The target was a DUF4760 domain-containing protein from Pseudomonadota.

Target sequence: MIDETKVTTEEYVAIYNATNAIFLGLLKEIRELSKKKPDAIMSAGKVSIINRVLEDLRLFLDKEPEGKFLDVLDDENLPQTSDSVLIMCQYETALKAFKNKYYRSYKIGQYASKQAWVTPEFLSEYQEYEEY

Starting minibinder sequence: MRRENLTPEEEKEALKEDEELMEEYLEALDKAQKRLKSGSFKKEKHKEKAHELLDEGTYALFRGYDGETPMTDEAVDEIKGYISKIRETLKADN

Here is the predicted structure of the unmutated complex.
């Protein structure tokens, strides 16, 4: 059942867990701004805040096929809000792919299953548990 | 300070103070995120509080700070509050 080629690290899971909710909150806010003023130029301060979050996400996403074309917002020629949404949506898609790939269902007895991140530490514990 | 009806010199100073506050928040964020990423929180309740504070605090900074107009007194106070709560949570976990 476990595909060993689809294993991530506890380090990347920790970054995902620390950052994903913050990112989704910022994306929600930018979507609201884009609905009201899609052509408005993003402020430098808001771009700086977003880019810090995007750089954290790239630490693990750029190693995934879905993360190959990810880029941060331009902080020299500030983007429009609509362009910012498009870039951030690429991260949202990559985050969903990352979770789908590495957060999977496993048995916890004969009739039940539980979802967990697939890491070397999980595999060690899961395999040890299964031997009994 | 009202943060409105400012002279050009007062506005420039207010924007500088806002940038310093933004950098102070990001410093607190970095420290808490590093502890979250390294798994070094000793107590689960502090780890959970840190997640909540970082989410809420980063959103508060994002809404309040743009670097081009001075922040409201309310935004400044809110961000200062999140900095204090983040630092207290990290200190309490030591």
């Amino acid at each position: 059942m476990i595909d060993e080629t689809k294993v991530t690290t506890e380090e990347y899971v920790a970054i995902y867990n620390a950052t994903n909710a913050i990112f989704l909150g910022l994306l929600k806010e930018i979507r609201e701004l884009s609905k009201k003023k899609p052509d408005a130029i993003m402020s430098a301060g808001k771009v700086s805040i977003i880019n810090r979050v995007l750089e954290d996400l790239r630490l693990f996403l750029d190693k995934e096929p879905e993360g190959k074309f990810l880029d941060v917002l331009d902080d020299e020629n500030l983007p429009q809000t609509s362009d910012s949404v498009l870039i951030m949506c690429q991260y949202e898609t990559a985050l969903k792919a990352f979770k789908n790939k590495y957060y999977r269902s496993y048995k916890i007895g004969q009739y039940a299953s539980k979802q967990a991140w697939v890491t070397p530490e999980f595999l060690s514990e899961y395999q040890e548990y299964e031997e009994y | 300070m009202r943060r409105e009806n400012l002279t050009p010199e007062e506005e420039k100073e207010a924007l500088k103070e806002d940038e310093e506050l933004m950098e102070e928040y990001l410093e607190a964020l970095d420290k808490a995120q590093k502890r979250l990423k390294s798994g070094s929180f000793k107590k689960e309740k502090h780890k959970e509080k840190a997640h909540e504070l970082l989410d809420e605090g980063t959103y508060a900074l994002f809404r309040g700070y743009d670097g081009e107009t001075p922040m409201t007194d309310e935004a400044v106070d809110e961000i200062k509050g999140y900095i204090s709560k983040i630092r207290e949570t990290l200190k309490a976990d030591n």

All structures and outcomes here were computed, with each verdict set by the score of a predicted interface and none by experiment.

The first design made the change Asp55Met in the binder's second helix, where the aspartate only grazed the target's Ala21 and Ile22. It was inferior by the score to its parent, the starting sequence. Methionine did settle against both residues, and binder Gln33 gained a hydrogen bond to target Asp56, but so long a side chain may have been an awkward fit.

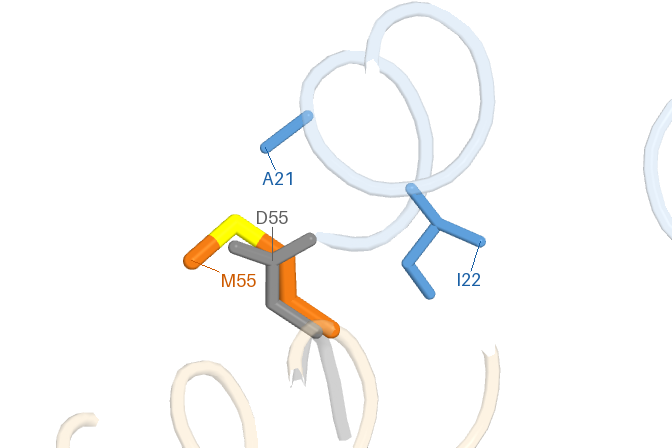
Asp55Met beside target Ala21 and Ile22, with the old side chain in gray, the new one in orange and the target's residues in blue. These views use one predicted model apiece and draw its polar contacts as dashes; the description keeps to bonds found in a majority of the models.

Glu68Leu altered a binder loop residue that lay just within reach of target Ser43 and Ala44. The change was predicted to be harmful. Leucine brushed only Ser43, and although binder Lys37 picked up a contact with target Ala18, the new greasy side chain was probably left facing water.

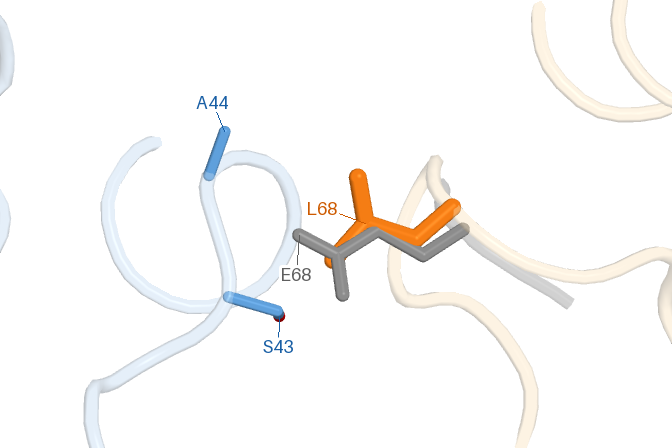
Glu68Leu, with target Ser43 and Ala44.

Next came Phe62Thr, in the second helix. The phenylalanine lay among target Leu26, Glu29, Ile30, Lys46, Ile49 and Ile50, and made a backbone hydrogen bond with Lys46. By the score, this design was far inferior. The binder adopted a different pose, with threonine meeting target Glu92, Thr93 and Lys96, which suggests that the ring had anchored it at the original site.

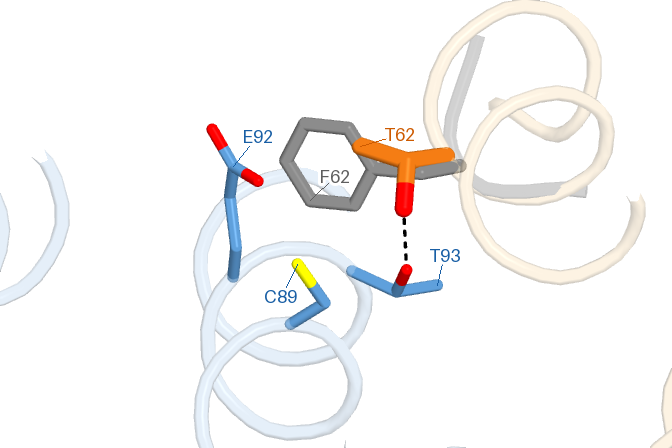
Phe62Thr near target Cys89, Glu92 and Thr93, with the old binder laid onto the new pose.

Asp55Trp returned to the aspartate at the edge of target Ala21 and Ile22. The score placed it below the parent. Tryptophan rested on Ala21 alone, perhaps because its double ring was too bulky to nestle against both residues.

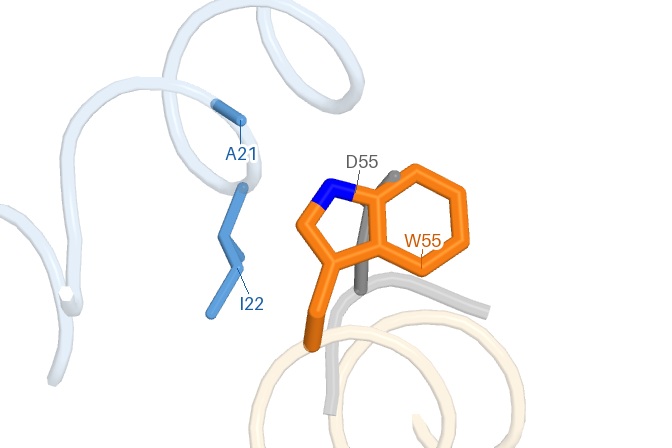
Asp55Trp, with target Ala21 and Ile22.

In the binder's loop, Tyr65Gln replaced a ring that lay against target Gly45. This was predicted to be very harmful, and the binder could no longer be placed reliably. Glycine leaves a flat stretch of helix exposed, and an aromatic ring plausibly covered it better than a flexible amide could.

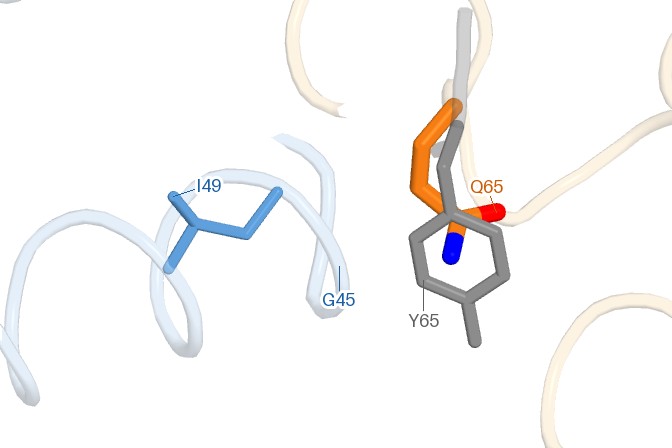
Tyr65Gln, with target Gly45 and Ile49.

Phe62Glu put an acid in place of the ring held among target Leu26, Ile30, Ile49 and Ile50. The design scored as far inferior, and its position on the target was uncertain. A likely reason is the cost of burying a negative charge in a mostly hydrophobic pocket, next to the target's own Glu29.

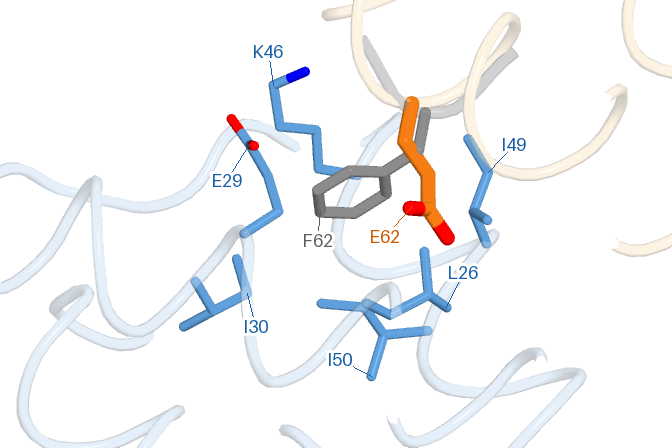
Phe62Glu laid onto the earlier design's pose, with target Leu26, Glu29, Ile30, Lys46, Ile49 and Ile50.

Thr58Ile changed a second-helix threonine that leaned on target Ile22. The predicted harm was large. Isoleucine kept that contact and reached target Ile49, while binder Arg63 gained a salt bridge to target Glu29. These gains do not explain the result, though the threonine's hydroxyl may have mattered.

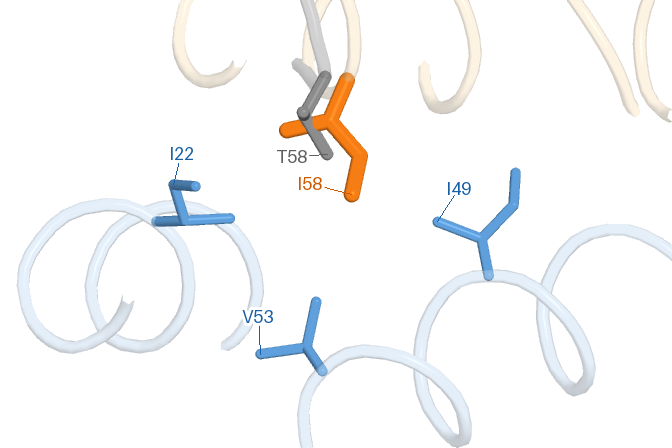
Thr58Ile, with target Ile22, Ile49 and Val53.

With Phe62Val, a small hydrophobic residue replaced the ring that spanned the target's Leu26 and Ile49 helices. It was far inferior to the parent by the score. Valine still met target Leu26, Lys46 and Ile49 but missed Glu29, Ile30 and Ile50, and binder Lys37 came off target Ile15. Hydrophobicity apparently could not make up for lost reach.

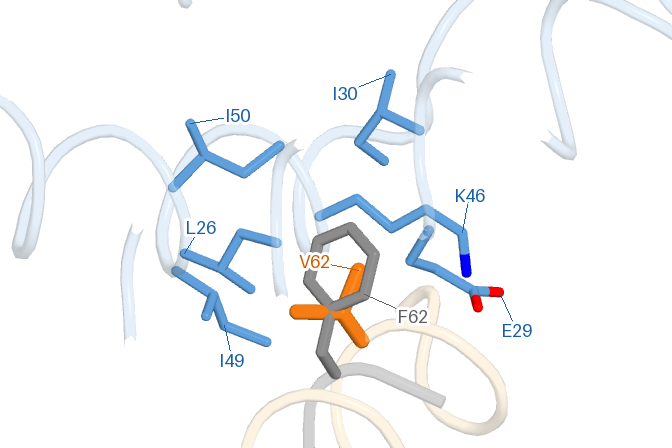
Phe62Val among target Leu26, Glu29, Ile30, Lys46, Ile49 and Ile50.

On the binder's first helix, Lys37Met replaced a lysine that touched target Ile15 and formed a salt bridge with Asp56. The change was predicted to be harmless, scoring about level with the parent, and was not kept. Methionine lay against target Ile15 and Ala18, so added nonpolar contact may have offset the missing charge pair.

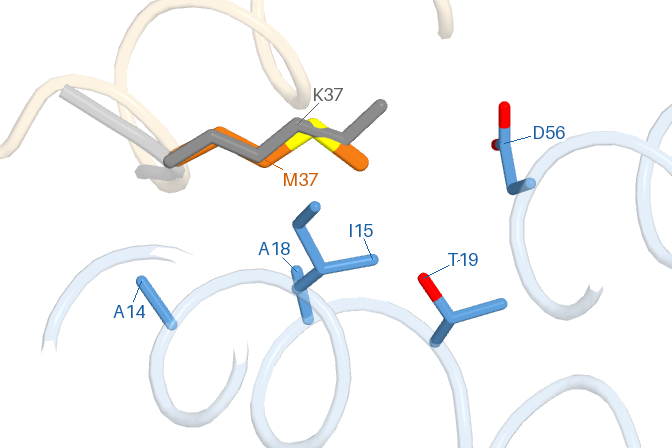
Lys37Met, with target Ile15, Ala18 and Asp56 among the residues drawn.

Leu26Phe, also on the first helix, enlarged a binder leucine that rested on target Arg52. This design was superior by the score and became the parent. Phenylalanine stayed on Arg52 and extended to target Ile49, probably covering more of the hydrophobic surface next to the arginine.

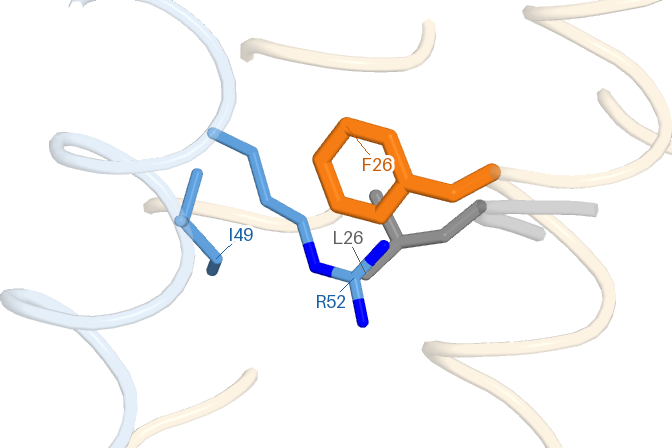
Binder Leu26Phe, with target Ile49 and Arg52.

On that background, Asp55Val replaced the aspartate that skimmed target Ala21 and Ile22. It was predicted to be helpful and was carried forward with Phe26. Valine fitted against both residues. Binder Gln33 also gained a hydrogen bond to target Thr19, while binder His51 bonded to the backbone of target Asn17 and touched Ala18. A compact hydrophobic group may have let the helices sit together in a way that methionine and tryptophan did not.

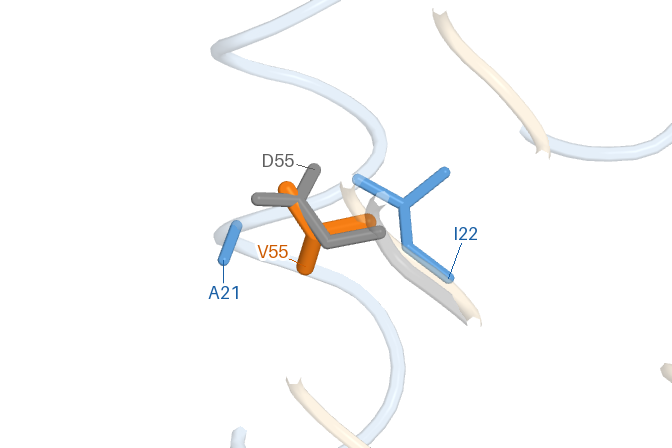
Asp55Val, with target Ala21 and Ile22.

Phe62Gln exchanged the ring, which in this parent contacted target Leu26, Glu29, Lys46, Ile49 and Ile50, for a neutral amide. The score judged the design inferior. Glutamine kept all those neighbours and the backbone hydrogen bond to Lys46, so the difference presumably lay in how poorly a polar group suited a largely nonpolar pocket.

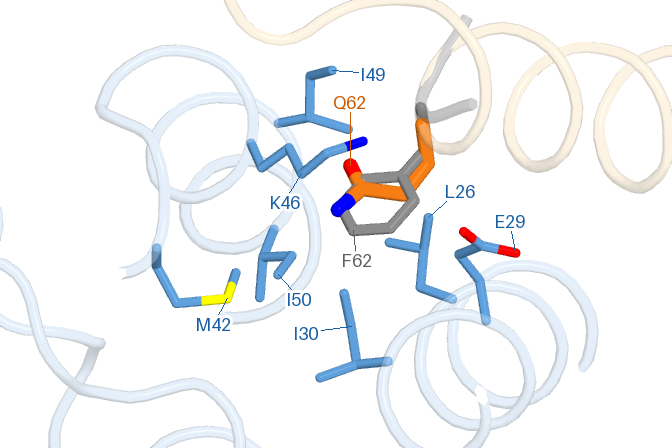
Phe62Gln among target Leu26, Glu29, Ile30, Met42, Lys46, Ile49 and Ile50.

Leu61Trp enlarged the adjacent second-helix residue, a leucine seated on target Ile49. The prediction was that this did great harm. Tryptophan still met Ile49, but binder Gln33 lost its hydrogen bonds to target Ala18 and Thr19, and binder Lys37 left Ala18. The extra bulk may have levered that distant part of the interface out of place.

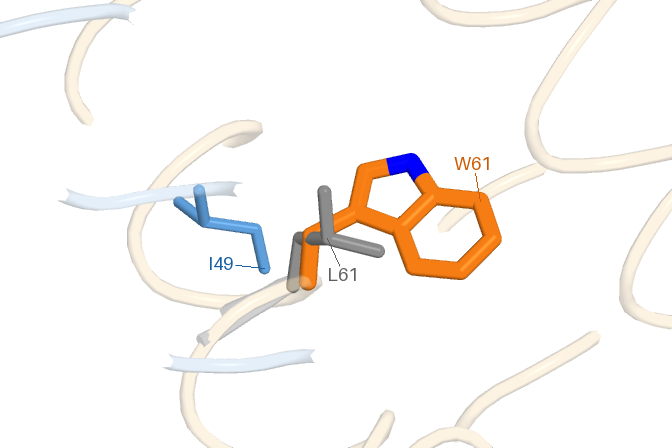
Leu61Trp, with target Ile49.

Phe26Asp placed an acid where the binder's first-helix ring covered target Ile49 and Arg52. This design came out far inferior by the score. Aspartate formed a salt bridge with Arg52 but gave up Ile49, and binder Gln33 and Lys37 again lost contacts at target Ala18 and Thr19. Pairing charges seemed a poor substitute for hydrophobic cover here.

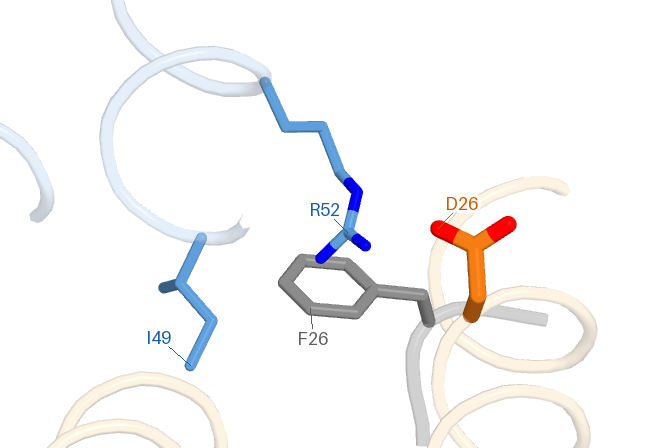
Binder Phe26Asp, with target Ile49 and Arg52.

Thr58Val swapped a hydroxyl for a methyl on the threonine, which now touched target Ile22 and Leu26. It was predicted to be very harmful. Valine kept both contacts, yet binder Gln33 and Lys37 lost links to target Ala18, and binder Asp66 no longer pressed against target Ser43. Since isoleucine also fared badly, the hydroxyl probably mattered, although it showed no hydrogen bond to the target.

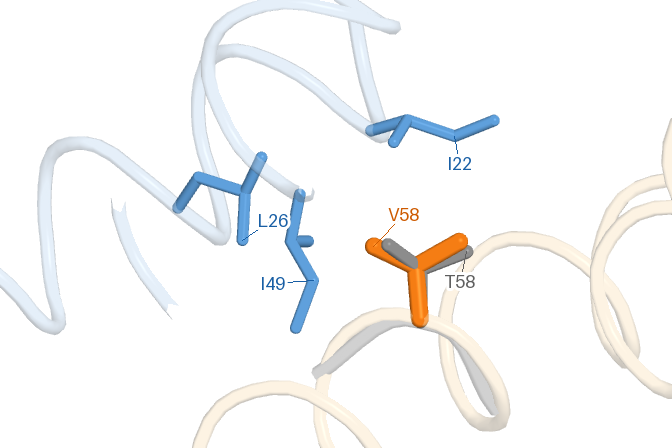
Thr58Val, with target Ile22, Leu26 and Ile49.

Val55Met lengthened the side chain that sat against target Ala21 and Ile22. By the score, the result was inferior to the parent. Methionine retained only Ala21, and binder Gln33 lost its bond to target Thr19, though binder Arg63 gained a salt bridge to target Glu29. This again suggested a site suited to a short side chain.

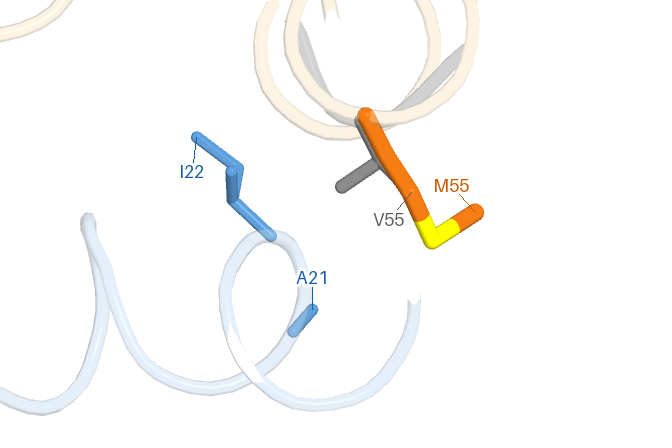
Val55Met, with target Ala21 and Ile22.

Leu61Phe substituted an aromatic ring for the leucine on target Ile49. The change was predicted to be strongly harmful. The ring kept Ile49, and binder Asp30 gained a salt bridge to target Arg52, but binder Gln33 parted from target Thr19 and binder Thr58 from target Leu26. As with tryptophan, a ring may have been too large to let the helix seat properly.

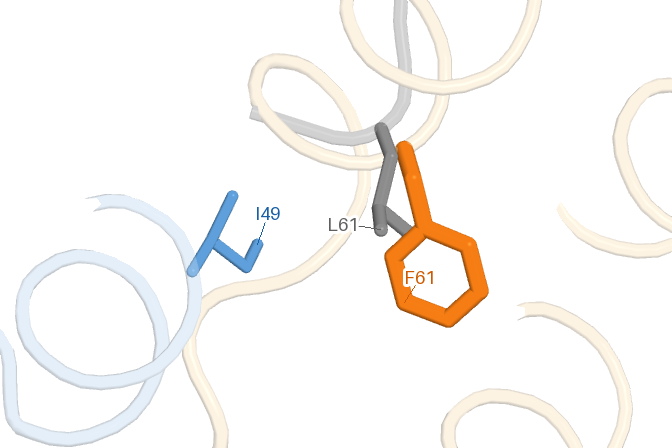
Leu61Phe, with target Ile49.

Tyr59Ala trimmed a second-helix tyrosine that lay against target Glu29 and hydrogen-bonded to it. The design scored as superior, and the change was kept. Alanine still touched Glu29, binder Arg63 formed a salt bridge with that glutamate, and binder Phe62 reached target Met42, while binder His51 came off target Ala18. Removing the ring may have made room for its neighbours to engage more closely.

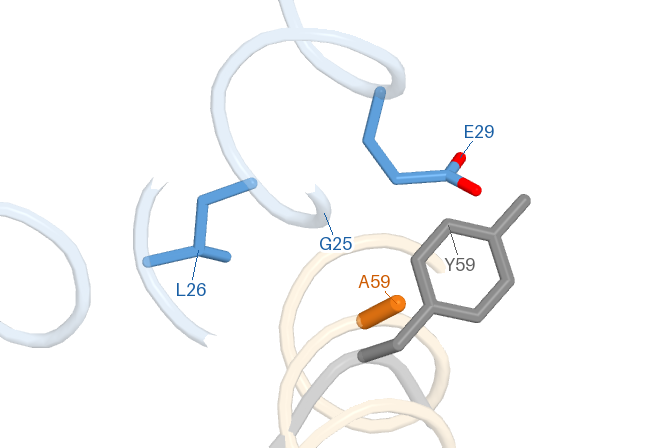
Tyr59Ala, with target Gly25, Leu26 and Glu29.

The best design of the series combined Leu26Phe, Asp55Val and Tyr59Ala. It was far superior to the start by the score, and its interface was predicted with confidence.

Final sequence: MRRENLTPEEEKEALKEDEELMEEYFEALDKAQKRLKSGSFKKEKHKEKAHELLVEGTAALFRGYDGETPMTDEAVDEIKGYISKIRETLKADN

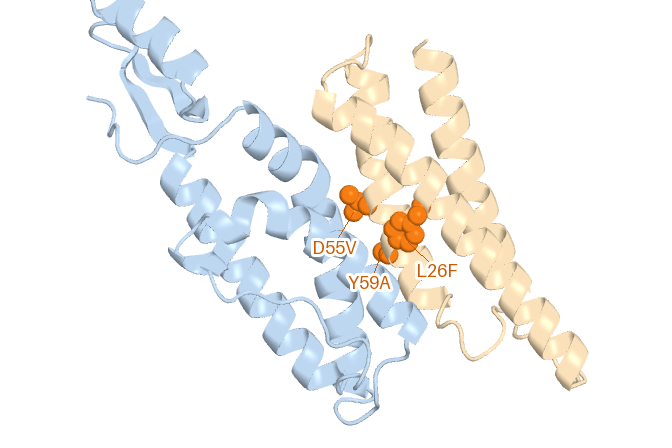
The whole final complex, with the target in pale blue, the binder in pale orange and the side chains that differ from the start as orange spheres.

So what did this target want from a binder? The predictions favored an aromatic anchor, binder Phe62, in the pocket lined by target Leu26, Ile30, Ile49 and Ile50, supported by binder Tyr65 over target Gly45 and binder Phe26 across target Ile49 and Arg52. Along the binder's second helix they favored modest side chains: valine at 55 against target Ala21 and Ile22, threonine with its hydroxyl at 58, alanine at 59 beside target Glu29, and leucine at 61 on target Ile49. Polar contacts bordered this core in the final model, including salt bridges from binder Glu23, Lys37 and Arg63 to target Arg52, Asp56 and Glu29, respectively, although methionine had served about as well at 37.

The changes to avoid, by these predictions, were smaller or polar residues at binder position 62, glutamine at 65, aspartate at 26, large rings at 61, long or bulky residues at 55, purely hydrophobic replacements at 58 and leucine at the peripheral position 68. Added hydrophobic surface was favored only where its size appeared to match the space on the target.